The starting design is a 63-residue minibinder that lays its helix across a helical face of cyclic pyranopterin monophosphate synthase MoaC, from an Elusimicrobiota bacterium, and pairs its third strand with a target strand.

Target sequence: MIDISKKKITKRRAVAEGIIILTPQIINDIKNKKVPKGDVLSFAESAALLAVKNTPNVLPHCHPVKITKAKLNFEIKNDSIKVSCEVEGFDRTGFEMEALYGVAVSLLTIYDMCKVYKKEIKISQIYLKEKSK

Starting design: MRVYIEKLTDKKLTVVIEVYDSDTAEEIRAAVHEALRIVAEQMKKNPDIEVSIETEIFSDDEQ

Computed backbone of the complex, before any changes:
């Protein structure tokens, strides 16, 4: 773990995004709450919020951080879902890994809940969209 | 399944996950965690680096 004791506490923000490719059938079932395991986007949001808070326990070089906001947004397209995870807080280090991990876990949750369809489901991309301090 | 750095410059890191038709959900989850571990290591060295994790899809039909 890097020593950050001399860094200033500042307001910091990070946004990550990611994309999961599904089928129009799976998208339709997500929208209509027909997926057998339950409400996919509700579970994905809850899992992502827990993942954001748990990031230092999963990525050992990340410091515990003081997060004041974590927000998931899901943009549903005909055959894909784009997830964004915005993380804000006041700390000596940024929230880039928290935002990325939140996205990752949301996409893995969607993947796991939709694998029952036994169709081509693919996490396409996970990337850092914005950061500020 | 394979996880590797495709691009690493002073400005950009691209990590690629190679996914095969036979890969399980647990293998994909493990690969995503490994990609994030690589990202965390590189961002520690260069906090301003642009980061992307991408997947490439492969068929198991080729033996």
């Amino acid at each position: 773990m890097i020593d950050i004791s001399k860094k200033k506490i500042t307001k910091r923000r990070a946004v990550a995004e990611g994309i999961i490719i599904l089928t129009p059938q799976i998208i339709n079932d997500i929208k209509n709450k027909k997926v057998p395991k339950g409400d996919v986007l509700s579970f994905a949001e809850s899992a992502a919020l827990l993942a954001v808070k748990n990031t230092p326990n999963v990525l050992p070089h990340c410091h515990p951080v003081k997060i004041t906001k974590a927000k998931l947004n899901f943009e549903i397209k005909n055959d894909s879902i784009k997830v964004s995870c915005e993380v804000e807080g006041f700390d000596r280090t940024g929230f880039e890994m928290e935002a990325l991990y939140g996205v990752a876990v949301s996409l893995l949750t969607i993947y796991d809940m939709c694998k029952v369809y036994k169709k081509e489901i693919k996490i396409s991309q996970i990337y850092l969209k914005e950061k500020s301090k | 399944m394979r996880v590797y750095i495709e691009k690493l410059t002073d400005k950009k890191l691209t990590v690629v996950i190679e996914v095969y038709d036979s890969d399980t959900a647990e293998e994909i989850r493990a690969a995503v965690h490994e990609a994030l571990r690589i990202v965390a290591e590189q961002m520690k060295k260069n906090p301003d680096i642009e980061v992307s994790i991408e997947t490439e899809i492969f068929s198991d039909d080729e033996q």

The binder helix covers target Met97, Leu100, Tyr101, Leu108 and Tyr111, while the strand makes backbone hydrogen bonds with target Ser124, Ile126 and Leu128. All structures and outcomes here are computed predictions; binding has not been measured.

## Trial 1: Val32

Q: What happens on changing valine 32 to alanine in the binder helix?

A: The mutation is expected to reduce affinity greatly, so the starting sequence remains the working design. Val32 rests against target Leu108, whereas the alanine variant cannot be placed reliably on the target. Alanine is probably too small to fill this hydrophobic site.

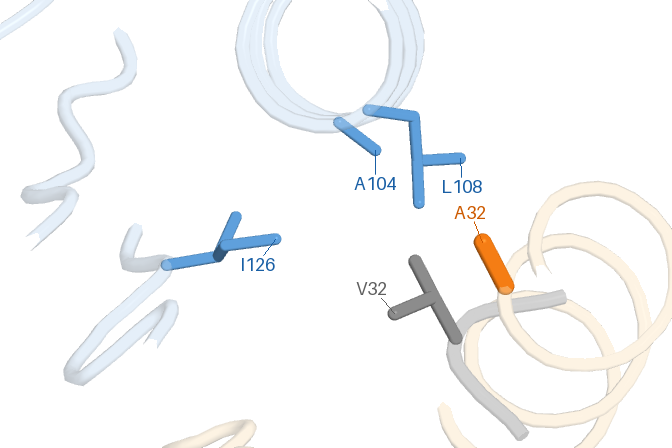
Valine 32 to alanine beside target Ala104, Leu108 and Ile126, with the old side chain gray, the new one orange and target residues blue. These views use one predicted model apiece and draw its polar contacts as dashes; the description keeps to bonds found in a majority of the models.

## Trial 2: Ala25 and Ile28

Q: How do two helix mutations, alanine 25 to leucine and isoleucine 28 to methionine, fare together?

A: They are expected to enhance affinity, and both enter the working design. Ala25 only grazes target Tyr111 and Lys115, while Leu25 lies against Tyr111 and Asp112. Position 28 trades target Tyr111 for Ile123, and binder Val51 gains contact with target Leu128. The longer side chains may fill the interface better, though neither can be credited alone.

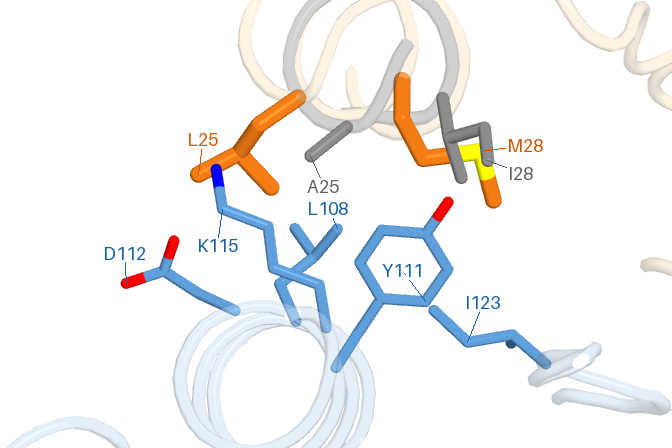
Alanine 25 to leucine and isoleucine 28 to methionine, with target Leu108, Tyr111, Asp112, Lys115 and Ile123.

## Trial 3: Asp48 and Glu54

Q: What about aspartate 48 to glutamine in a loop, with glutamate 54 to threonine in the third strand?

A: Reduced affinity is expected, and the pair is dropped. Neutral Gln48 loses the salt bridge to target Lys131, while position 54 still only brushes target Ser124 and Gln125. Binder Met28 gains target Leu108, but binder Leu25 loses Tyr111. The missing charge pair is a plausible cause, although the trial does not isolate it.

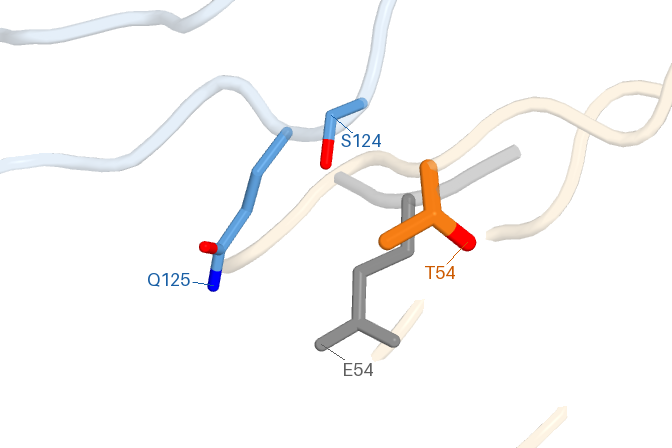
Glutamate 54 to threonine near target Ser124 and Gln125.

## Trial 4: Ala40

Q: What does alanine 40 to leucine do, late in the helix?

A: It is expected to reduce affinity, so alanine stays. Ala40 sits against target Met97, and leucine also reaches His61 and Cys62. Farther back, binder Leu25 and Arg29 lose target Tyr111 and Leu108, respectively, suggesting that the extra bulk disturbs how the helix lies.

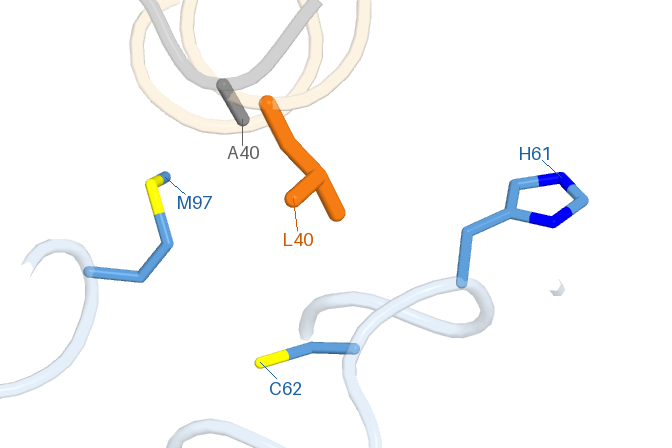
Alanine 40 to leucine with target His61, Cys62 and Met97.

## Trial 5: Leu36

Q: How does the design respond to leucine 36 to tyrosine, in mid-helix?

A: The prediction is reduced affinity, and leucine is retained. Leu36 nestles among target Leu59, Met97, Leu100 and Tyr101. With tyrosine the binder docks differently, hydrogen bonding to target Glu45 and the Leu41 backbone. The larger ring and its hydroxyl probably fit the original hydrophobic pocket poorly.

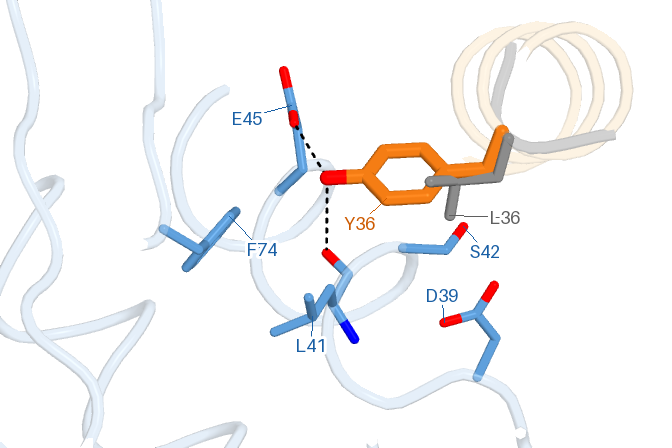
Leucine 36 to tyrosine near target Leu41, Ser42 and Glu45, with the old binder laid onto the new pose.

## Trial 6: Glu54

Q: What follows from reversing a strand charge, glutamate 54 to lysine?

A: The reversal is expected to reduce affinity and is not kept. Both residues merely skim target Ser124 and Gln125. Elsewhere, binder Val51 loses its backbone hydrogen bond and packing with target Leu128, and binder Leu25 leaves target Tyr111, although binder Met28 gains Leu108. The cost may be indirect, through looser strand pairing.

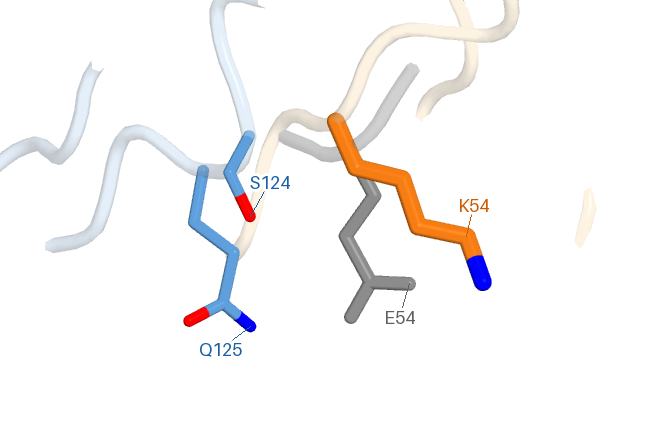
Glutamate 54 to lysine beside target Ser124 and Gln125.

## Trial 7: Ala40

Q: And alanine 40 to glycine, back in the helix?

A: Glycine is expected to reduce affinity, leaving the working design unchanged. Contact with target Met97 nearly vanishes and binder Val51 loses its packing against target Leu128, though binder Arg37 now meets target Pro60. Glycine also tends to destabilize helices. Taken with the leucine result, this suggests that a methyl group is about the size this site accommodates.

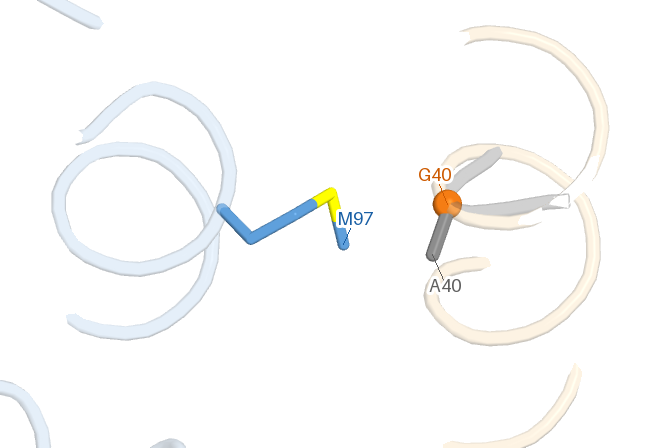
Alanine 40 to glycine beside target Met97.

## Trial 8: Lys44

Q: What is the effect of lysine 44 to tyrosine at the end of the helix?

A: Predicted affinity is about the same, and lysine stays. Either side chain leans on target Ile2, so the ring can apparently stand in for lysine's hydrocarbon stem. Binder Val51 loses its packing against target Leu128 without evident cost.

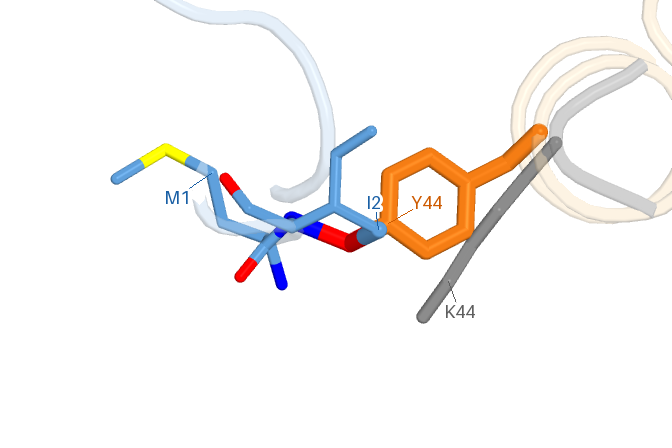
Lysine 44 to tyrosine with target Met1 and Ile2.

## Trial 9: Val32

Q: How does the helix take valine 32 to glutamate?

A: A large reduction in affinity is expected, and valine is kept. The variant has no dependable docked arrangement, so its contacts are unknown. Burying a carboxylate where valine meets target Leu108 is probably costly. Together with alanine, it points to a need for nonpolar bulk here.

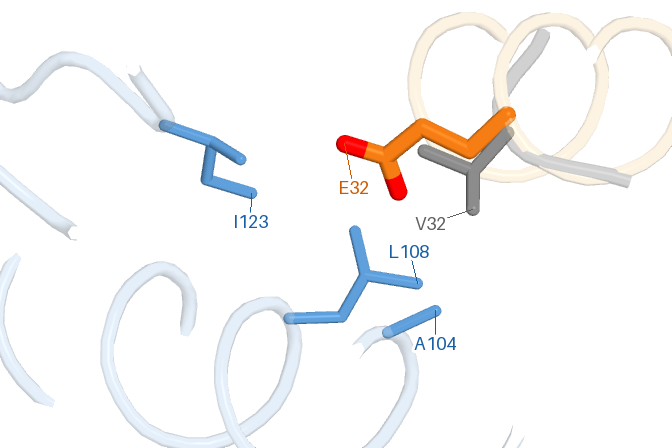
Valine 32 to glutamate, laid onto the earlier design's pose, with target Ala104, Leu108 and Ile123.

## Trial 10: Met1

Q: What comes of methionine 1 to asparagine, in the binder's first strand?

A: This is expected to enhance affinity greatly, and it joins the working design. Neither residue makes lasting contact with the target. Elsewhere, binder Asp21 gains a hydrogen bond to target Tyr111, and binder Asp21 and Asp23 form backbone hydrogen bonds to target Lys115. Binder Leu25 and Arg29 lose target Tyr111 and Leu108, and the salt bridge from binder Asp48 to target Lys131 goes. The binder seems to settle differently, but the contacts do not explain how Asn1 causes this.

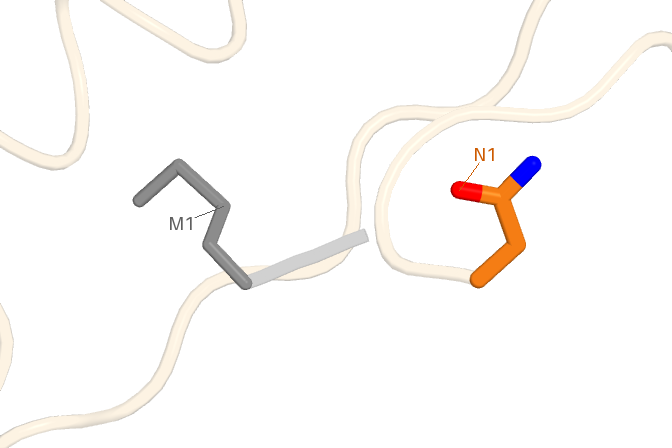
Methionine 1 to asparagine, with the old binder laid onto the new pose and no target residue close enough to draw.

## Trial 11: Thr55

Q: What does threonine 55 to isoleucine do in the third strand?

A: Enhanced affinity is expected, and Ile55 is carried forward. Threonine contacts target Ile123, while isoleucine also reaches Leu108 and Ile126. It keeps the branched shape that strands favor and replaces a hydroxyl with hydrocarbon, which likely suits this nonpolar patch. Binder Glu54 gains a hydrogen bond to target Gln125, while binder Val32 and Leu36 lose target Leu108 and Met97, respectively.

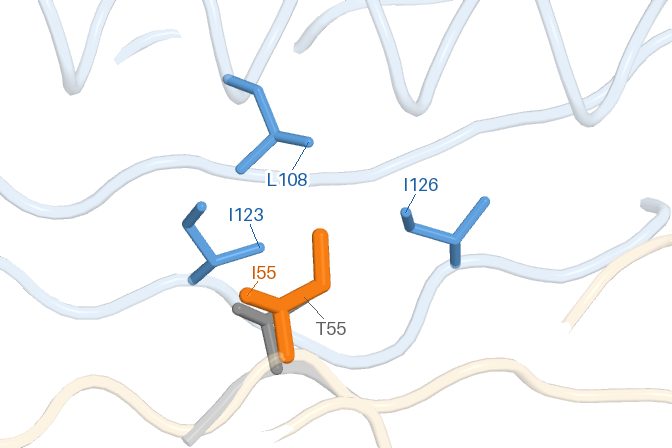
Threonine 55 to isoleucine among target Leu108, Ile123 and Ile126.

## Trial 12: Val39

Q: How does valine 39 to alanine fare in the helix?

A: Little change in affinity is expected, so valine remains. Alanine gives up most of the contact with target Met97, but binder Met43, a turn along, now meets that residue and may compensate.

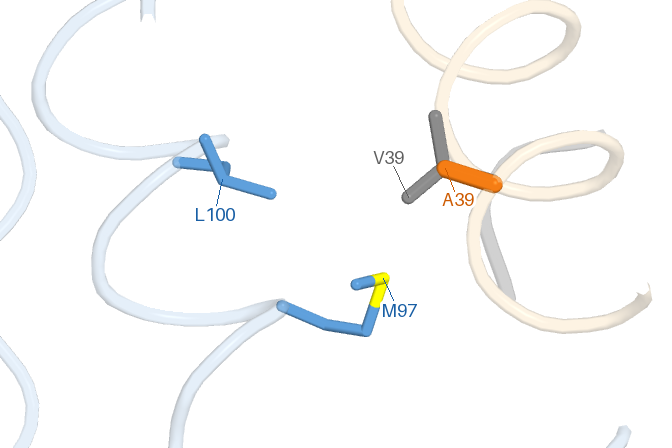
Valine 39 to alanine near target Met97 and Leu100.

## Trial 13: Met28 and Lys44

Q: What if the helix carries both methionine 28 to histidine and lysine 44 to leucine?

A: Together they are expected to reduce affinity, and neither is adopted. Met28 now lies against target Leu108, Tyr111 and Asp112. Histidine loses Asp112, and binder Leu25 also parts from target Leu108. Leu44 meets target Ile2 as lysine does. The rigid, more polar histidine is the likelier cause, but it is not tested alone.

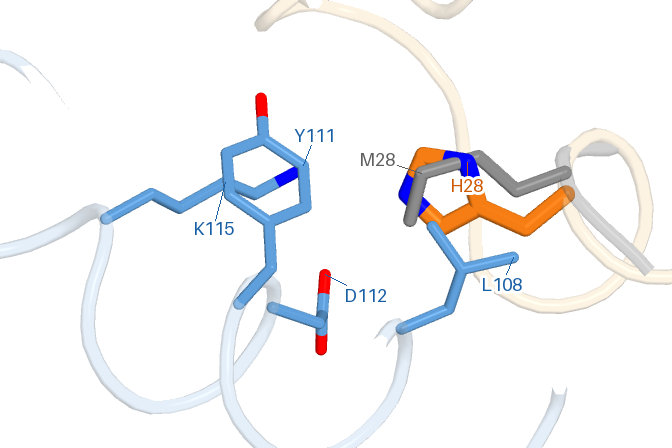
Methionine 28 to histidine with target Leu108, Tyr111, Asp112 and Lys115.

## Trial 14: His33

Q: What happens with histidine 33 to glutamate, in mid-helix?

A: Affinity is expected to hold roughly steady, and histidine stays. Glutamate preserves the contacts with target Val58 and Tyr101, including the hydrogen bond to Tyr101, and binder Val32 regains target Leu108. Either polar side chain seems able to partner the tyrosine.

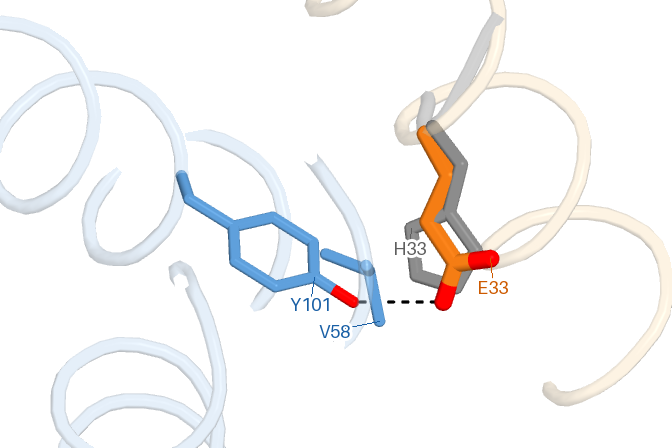
Histidine 33 to glutamate beside target Val58 and Tyr101.

## Trial 15: Ser52

Q: What about serine 52 to aspartate in the third strand?

A: The mutation leaves predicted affinity essentially unchanged and is not kept. Both short, polar side chains rest against target Gln125. Binder Glu54 loses its hydrogen bond to that residue, which suggests the bond contributes little.

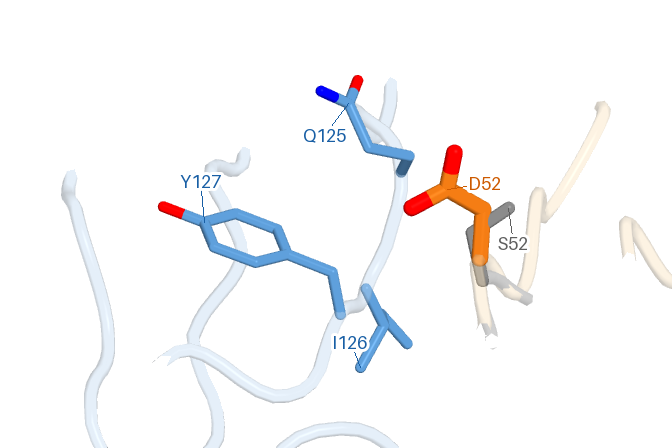
Serine 52 to aspartate with target Gln125, Ile126 and Tyr127.

## Trial 16: Leu36 and Glu54

Q: How do leucine 36 to tryptophan in the helix and glutamate 54 to proline in the strand combine?

A: They are expected to reduce affinity sharply, and both are discarded. Trp36 keeps target Leu100 and Tyr101, trades Leu59 for Met97 and Ala104, and hydrogen bonds to the Met97 backbone. Pro54 still touches target Gln125, but the hydrogen bond passes to binder Ser52. Binder Arg29 and Met43 lose target Tyr101 and Leu128. Tryptophan may crowd the pocket and proline may distort the strand; their shares cannot be separated.

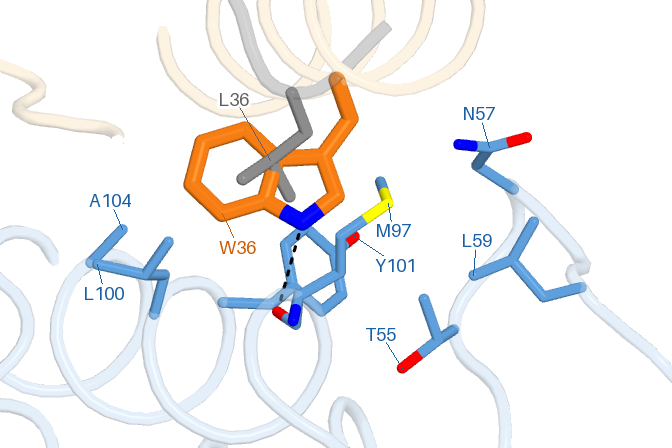
Leucine 36 to tryptophan among target Leu59, Met97, Leu100, Tyr101 and Ala104.

## Trial 17: Leu25

Q: What does reverting leucine 25 to alanine do, early in the helix?

A: No appreciable change in affinity is expected, and leucine is retained. Alanine gives up target Leu108 and Asp112, while binder Val19, Arg29 and Leu36 gain target Tyr111, Val105 and Met97, respectively, perhaps offsetting the loss. Leu25 looks dispensable in this design, though it may have mattered when introduced.

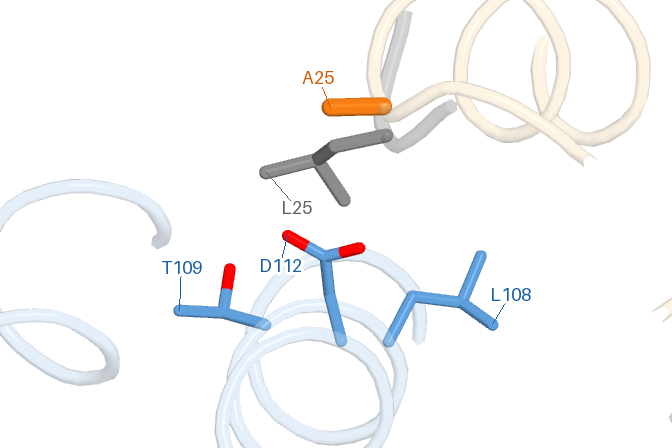
Leucine 25 to alanine near target Leu108, Thr109 and Asp112.

## The final design

The best design is the one from trial 11, and it is expected to have greatly enhanced affinity over the start. It carries methionine 1 to asparagine, alanine 25 to leucine, isoleucine 28 to methionine and threonine 55 to isoleucine.

Final design: NRVYIEKLTDKKLTVVIEVYDSDTLEEMRAAVHEALRIVAEQMKKNPDIEVSIEIEIFSDDEQ

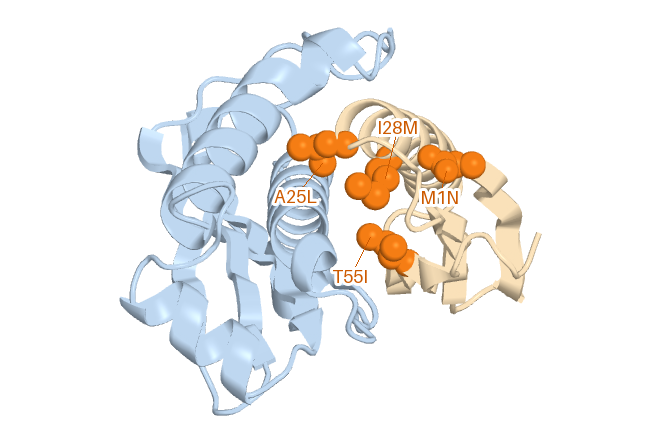
The whole final complex, with the target pale blue, the binder pale orange and side chains that differ from the start as orange spheres.

## What the target wants

The predictions favor a binder helix with closely sized nonpolar side chains: Val32 against target Tyr101 and Ala104, Leu36 among target Leu59, Leu100 and Tyr101, and Ala40 against target Met97. Flexible Met28, by target Leu108 and Tyr111, is supported only by paired mutations. Alongside, they favor a strand that pairs through Ile53 with target Ile126 and offers hydrophobic Ile55 to target Leu108, Ile123 and Ile126. Binder Asn1 is strongly favored, apparently indirectly, and comes with loop hydrogen bonds to target Tyr111 and Lys115.

The binder tolerates alanine at 25 or 39, glutamate at 33, tyrosine at 44 and aspartate at 52. The predictions argue most strongly against alanine or glutamate at 32, and against Trp36 combined with Pro54. They also disfavor tyrosine at 36, leucine or glycine at 40, lysine at 54, and the pairs Gln48 with Thr54 and His28 with Leu44.